Q: The target is a nucleotidyltransferase domain-containing protein from Chloroflexota: MQKRRTQLEAKFGRAWQVAEQGAALLKSEFGAERVAVFGSLLAPNLFHHRSDVDLAVWGLPEDDYFRAVGRLQSLDGQISVDLVVVEMASPRLQKKIAHEGKLL

The starting nanobody, numbered sequentially along its chain, is: QVQLQESGGGLVEAGGSLRLSCLGSGLISRFKERGWFRQAPGKEREFVASIATKTGKKNYADSVKGRFTISRDNAKNTVYLQMSSLKPEDTAVYYCAGHSRDRPTVWGQGTQVTVSS

In silico complex, binder last:
Amino acid sequence: MQKRRTQLEAKFGRAWQVAEQGAALLKSEFGAERVAVFGSLLAPNLFHHRSDVDLAVWGLPEDDYFRAVGRLQSLDGQISVDLVVVEMASPRLQKKIAHEGKLL
Amino acid sequence: QVQLQESGGGLVEAGGSLRLSCLGSGLISRFKERGWFRQAPGKEREFVASIATKTGKKNYADSVKGRFTISRDNAKNTVYLQMSSLKPEDTAVYYCAGHSRDRPTVWGQGTQVTVSS
């Protein structure tokens, strides 16, 4: 219905804001080299009310993964963020991010 | 595989102390970082503390700095969270976690900490 679609569109907009805020945070606070978004945020037809923001990061210090996750998850109480360190990801996931991801 | 099991939770008066333990079994040497998160009723799980495997670097959430200390005992495959000066807002289920290359974060089952005023 119209109300449900409008709420999903608003959540999609907030999710993009979280993705951009997360990328800036990772670069400024953690010294990340690059950040990309991937997954359902790039495919609006797959985005739904329980969709996460999927971020890929290059150059995140190895010692800071859990602190970075904590900072990202604090950006919005209703938007979950998953963080993938590309250097540590499987080859399959690295290829997916390289082909489908959008640098921020 | 890898499993994490927390212990040491309980009821404690405000101002008191508790020491949580996180016993690891399996290929825990693959962890790059081990840590603690907590989740209060009706809230999102939040970061508390972590320790890096290679460097030993420790990180803390601002809300617990100066009161909580993370440490490890590699011989016992155990990570600890020493909690001091406990406050009612520290009441939560505490989860230990391990992060490794190419694998999802491993979570323990959680242990309840309740701080009474």

A: All structures and outcomes here are computed, not measured by experiment.

Q: What does K to L at position 57 do? This CDR2 lysine lies against target D63 and forms a salt bridge with D64.

A: The modelled interaction gets much weaker, with no reliable binding pose. Leucine probably suits this acidic patch poorly because it lacks the complementary charge.

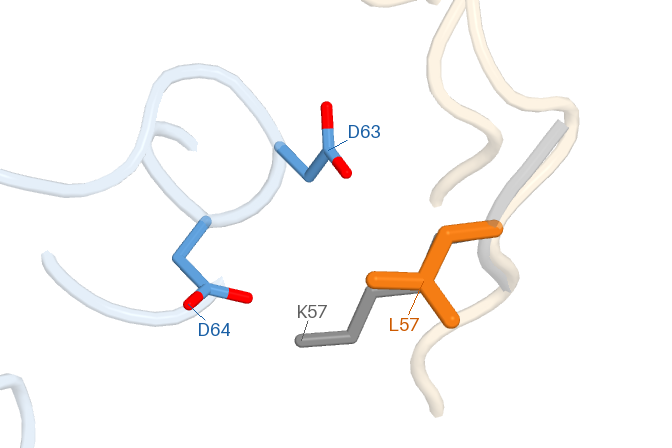
K57L, overlaid on the earlier pose near target D63 and D64, with the old side chain gray, the new one orange and target residues blue. Throughout, dashed lines are the polar contacts of just the one model drawn; the text follows the consensus of the predictions, so the two can differ.

Q: What about G to I at 35 and S to D at 100? The originals graze target F66 and M88, respectively.

A: The variant underperforms badly in silico and has no dependable placement. Added bulk or negative charge could be responsible.

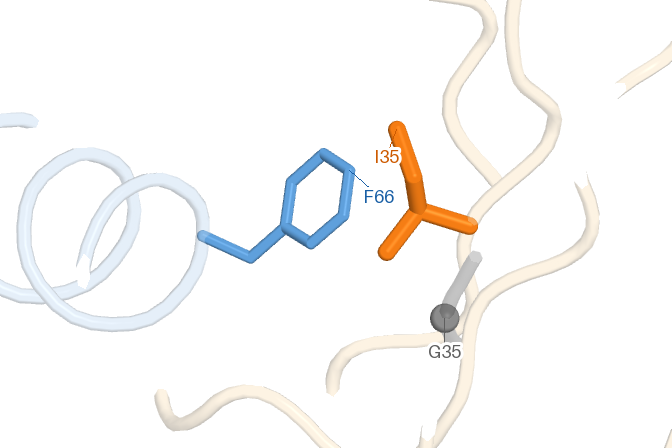
G35I beside target F66.

Q: Consider A to Q at 52, K to R at 57, D to E at 102 and T to R at 105. A52 and K57 touch target D63, K57 pairs with D64, D102 contacts A89 and S90, and T105 meets F66.

A: The modelled interaction weakens sharply, leaving no trustworthy pose. All four side chains grow, so crowding is plausible.

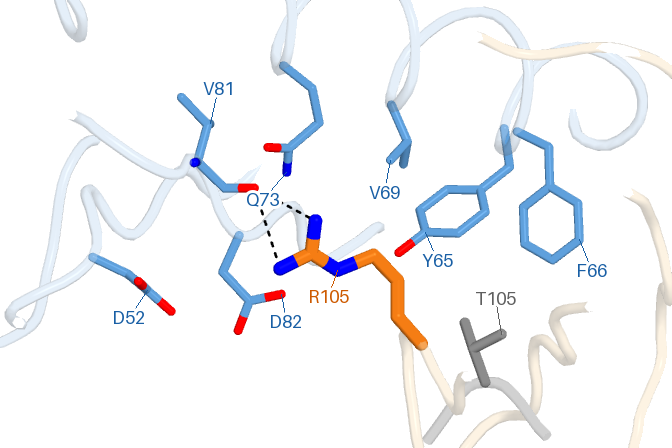
T105R with target residues including Y65, F66 and D82.

Q: And S to I at 50 with N to D at 59? S50 touches target F66, while N59 hydrogen-bonds to D63 and D64 and rests against R67.

A: This greatly underperforms in silico, without a credible pose. Aspartate may repel the target's two aspartates, though isoleucine could also interfere.

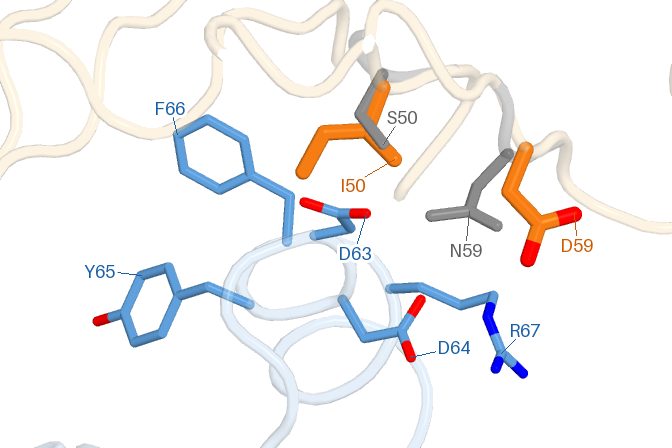
N59D and S50I, overlaid on the earlier pose near target D63 through R67.

Q: How does A to V at 52 fare alone? The alanine sits against target D63.

A: The modelled interaction gets weaker. Valine still touches D63, and binder F37 reaches target V69. However, binder T55 loses D63 and binder E33 loses its hydrogen bond to Y65's backbone, suggesting that valine disturbs its neighbors.

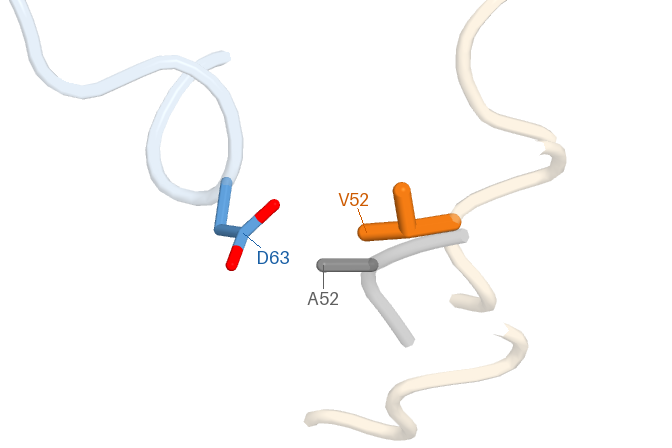
A52V beside target D63.

Q: What about E to V at 33 and T to S at 55? E33 touches target F66 and hydrogen-bonds to the Y65 and F66 backbone. T55 touches and hydrogen-bonds to D63.

A: It performs about the same in silico, so the starting design remains the incumbent. Valine contacts D63 and F66, perhaps offsetting the lost backbone bonds, while serine keeps the D63 bond.

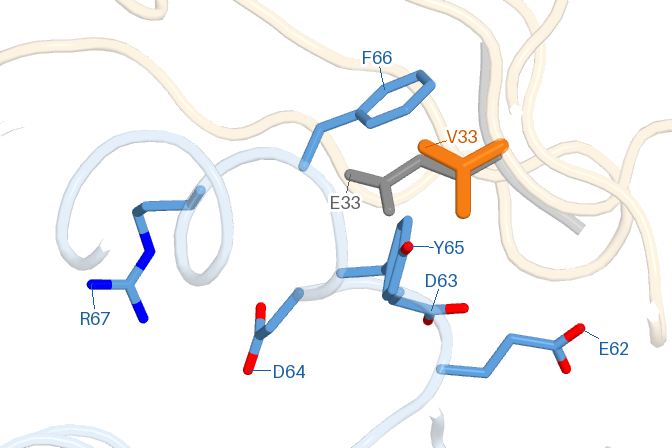
E33V near target E62 through R67.

Q: Take S to G at 50, K to Y at 57, G to A at 98 and T to R at 105. S50, T105 and, faintly, G98 touch target F66, while K57 engages D63 and D64.

A: The modelled interaction is far weaker, and the pose uncertain. Losing lysine's charge may contribute, but no edit is isolated.

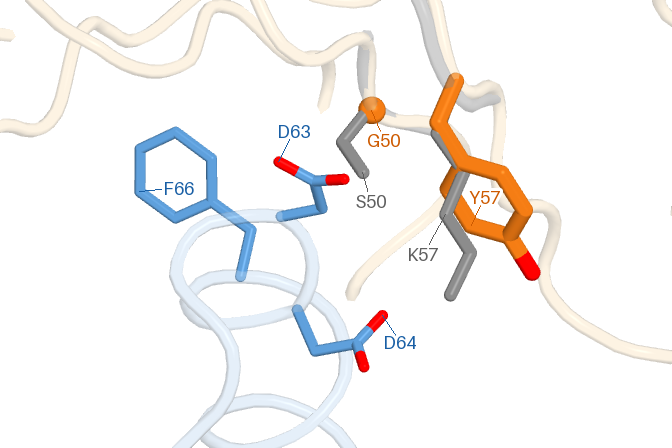
K57Y and S50G, overlaid on the earlier pose near target D63, D64 and F66.

Q: What does K to L at 32 do? This CDR1 lysine lies against target E62 and M88.

A: It outperforms the starting design in silico and becomes the incumbent. Leucine keeps only M88. The lysine had no salt bridge to lose, and a nonpolar side chain probably suits methionine better.

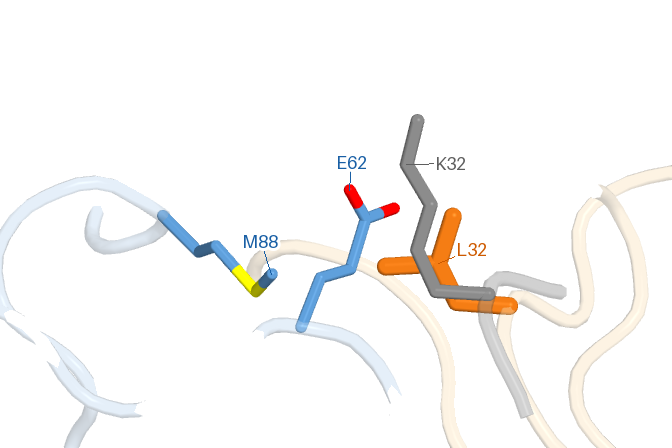
K32L near target E62 and M88.

Q: With L32 in place, what about E to V at 33 and A to V at 52? E33 bonds to the target's Y65 and F66 backbone, and A52 touches D63.

A: The modelled interaction gets stronger, and both edits carry forward. V33 contacts F66, and V52 spans E62 and D63. Binder K57 gains a salt bridge with D63 and H99 a hydrogen bond to Y65, although T55 loses D63. Since V52 alone underperformed, its value seems to depend on its neighbors.

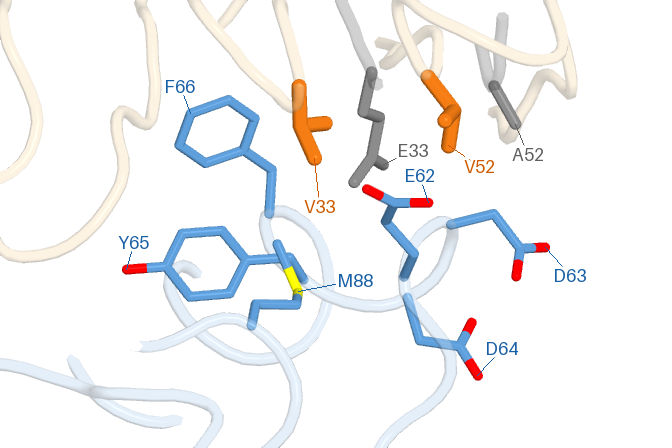
E33V and A52V near target E62 through F66 and M88.

Q: And V to N at 52, where valine touches target E62 and D63?

A: The variant falls far below the incumbent in silico. Asparagine hydrogen-bonds to D63 but loses E62, and the new bonds from binder K57 and H99 disappear. Fit apparently matters more here than an extra hydrogen bond.

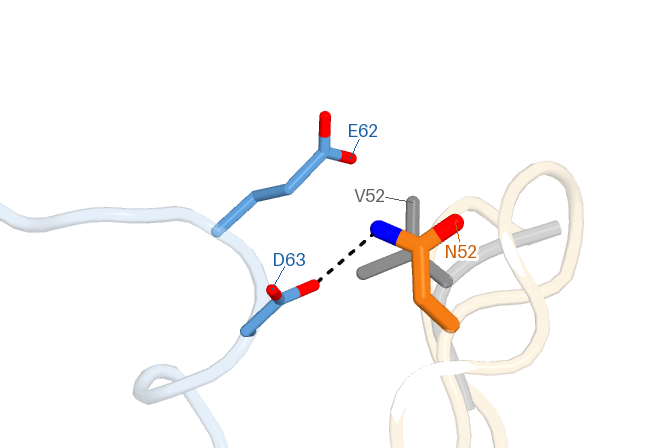
V52N beside target E62 and D63.

Q: Consider K to S at 54, H to Y at 99, S to R at 100 and R to Q at 101. K54 and S100 lack steady contacts. H99 touches target F66 and bonds to Y65, while R101 bonds to M88's backbone and touches A89 and S90.

A: The modelled interaction strengthens, making this the incumbent. Y99 lies against Y65 and F66 and hydrogen-bonds to V85's backbone. Q101 preserves arginine's contacts, S54 grazes E62, R100 stays unengaged, and binder W107 reaches target Q73. The new backbone bond may help, but the four edits share the credit.

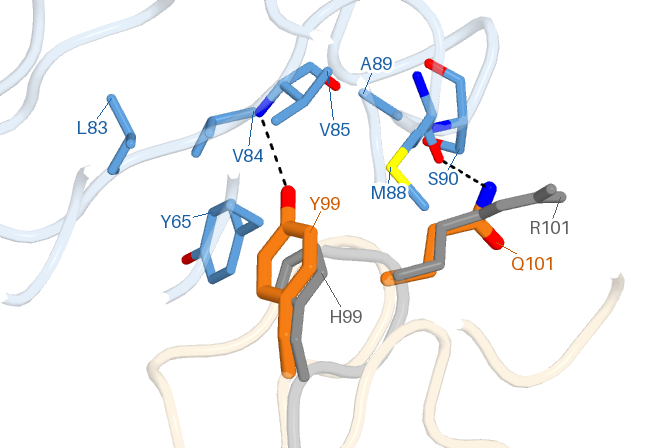
H99Y and R101Q near target Y65, V85 and M88 through S90.

Q: What about I to A at 28, R to M at 34, V to I at 52 and Q to R at 101? I28 has no steady contact, R34 grazes target F66, V52 touches E62 and D63, and Q101 engages M88 through S90.

A: This underperforms in silico. The edited positions keep their contacts except for S90, but binder Y99 loses its V85 bond and W107 moves from Q73 to V69, suggesting a less favorable seating.

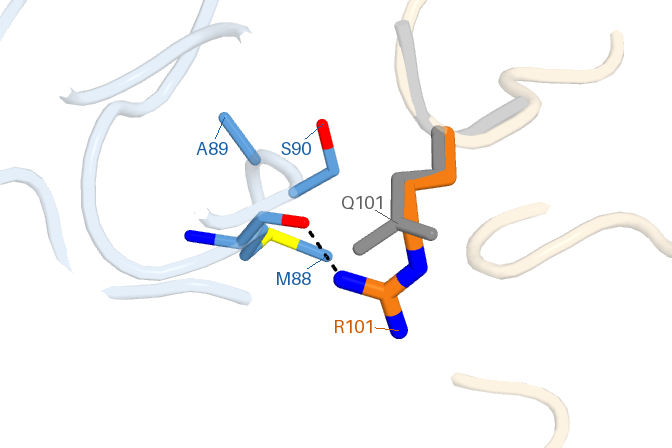
Q101R beside target M88, A89 and S90.

Q: How about N to K at 59? The asparagine hydrogen-bonds to target D64 and D63's backbone.

A: The modelled interaction is essentially unchanged, and N59 stays. Lysine forms salt bridges with both aspartates, apparently an even trade.

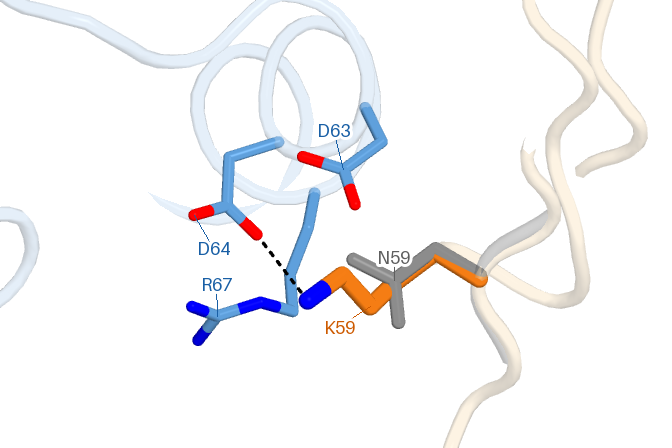
N59K near target D63, D64 and R67.

Q: Take V to I at 52, T to I at 53, T to S at 55 and Q to R at 101. V52 touches target E62 and D63, T53 has no steady partner, T55 grazes E62, and Q101 engages M88 through S90.

A: The modelled interaction weakens. I52 keeps its contacts and S55 has no steady one, while R101 loses S90 and Y99 again loses V85. Both variants combining I52 and R101 show these losses, casting suspicion on that pair.

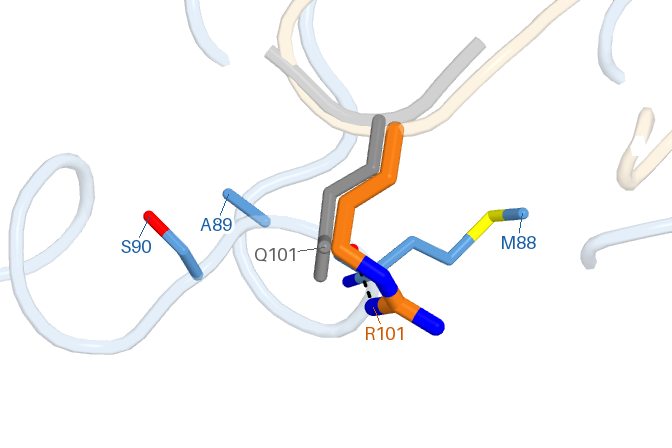
Q101R near target M88 through S90.

Q: And S to L at 50, V to L at 52, A to L at 97 and P to R at 104? S50 and A97 touch target F66, V52 meets E62 and D63, and P104 grazes D82.

A: It underperforms by a wide margin in silico. The leucines maintain their contacts and R104 forms a salt bridge with target D52, but binder T105 loses F66 and W107 loses Q73. Extra bulk around F66 may shift the interface.

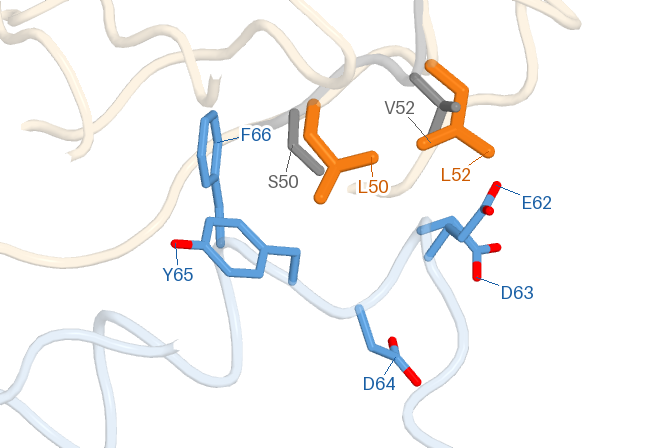
S50L and V52L near target E62 through F66.

Q: What does Y to F at 99 do? This CDR3 tyrosine touches target Y65 and F66 and bonds to V85's backbone.

A: The modelled interaction gets weaker. Phenylalanine keeps both aromatic contacts and adds M88, but the V85 bond goes, as does binder W107's contact with Q73. Only the hydroxyl is removed, so it probably helps anchor the loop.

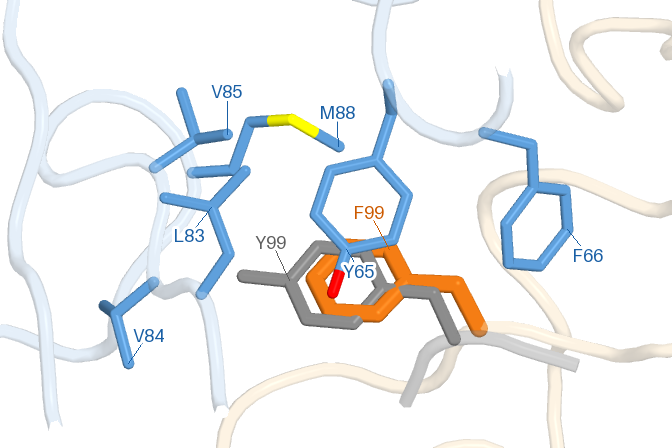
Y99F near target Y65, F66, V85 and M88.

Q: Consider I to P at 28, R to S at 30, V to I at 33 and K to T at 58. I28 and R30 lack steady contacts, V33 touches target F66, and K58 grazes D63.

A: It roughly matches the incumbent in silico and is not kept. I33 additionally reaches E62, Y65 and M88, while the other positions remain peripheral. The contacts don't explain why there is no gain.

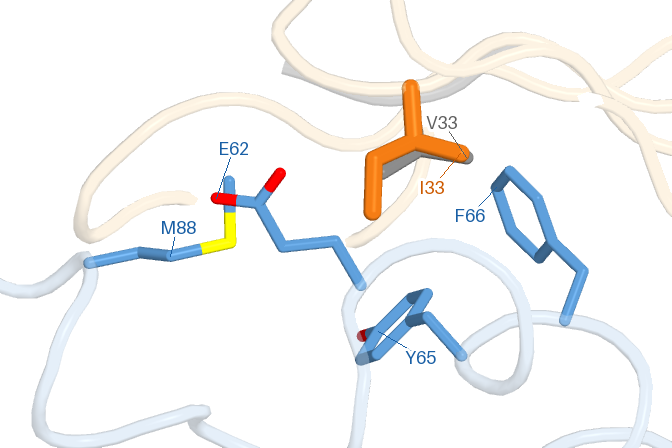
V33I near target E62, Y65, F66 and M88.

Q: What about L to P at 32, A to Y at 97, Y to R at 99 and P to L at 104? L32 touches target M88, A97 meets F66, Y99 engages Y65, F66 and V85, and P104 grazes D82.

A: The modelled interaction becomes far weaker, with no convincing pose. Losing L32 and Y99 while crowding F66 could explain it.

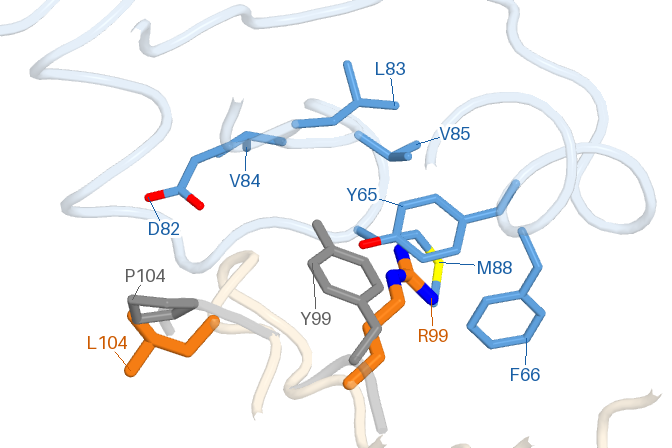
Y99R and P104L near target Y65, F66, D82 through V85 and M88.

Q: Which design is best overall?

A: The incumbent, with K32L, E33V, A52V, K54S, H99Y, S100R and R101Q, far outperforms the start in silico and has a confidently predicted interface. Its sequence is: QVQLQESGGGLVEAGGSLRLSCLGSGLISRFLVRGWFRQAPGKEREFVASIVTSTGKKNYADSVKGRFTISRDNAKNTVYLQMSSLKPEDTAVYYCAGYRQDRPTVWGQGTQVTVSS

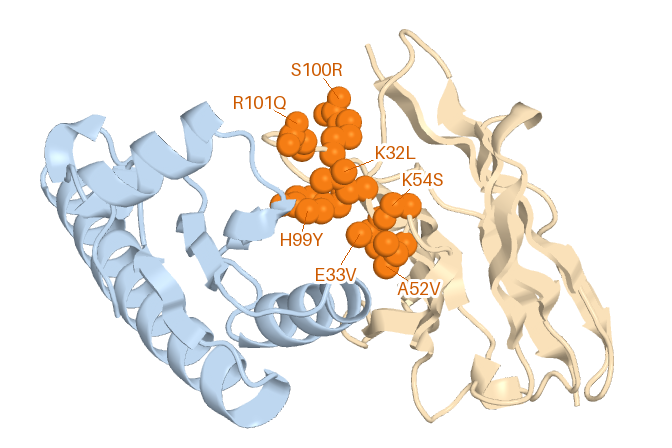
The final complex, with the target pale blue, the binder pale orange and changed side chains as orange spheres.

Q: What does this target want from a binder?

A: The predictions favor enclosing target F66 with binder V33, the framework aromatics F37 and F47, and small S50, A97 and T105. They favor leucine at 32 against M88 and, alongside L32 and V33, valine at 52. The acidic D63 and D64 patch suits lysine at 57 and asparagine or lysine at 59. In CDR3, tyrosine at 99 supplies both aromatic packing and a bond to V85's backbone, while Q101 and D102 hold the loop from M88 to S90.

They disfavor leucine at 57, asparagine at 52 and phenylalanine at 99. Less certainly, since these edits come in groups, they argue against negative charge at 59 and bulky replacements for the small residues around F66.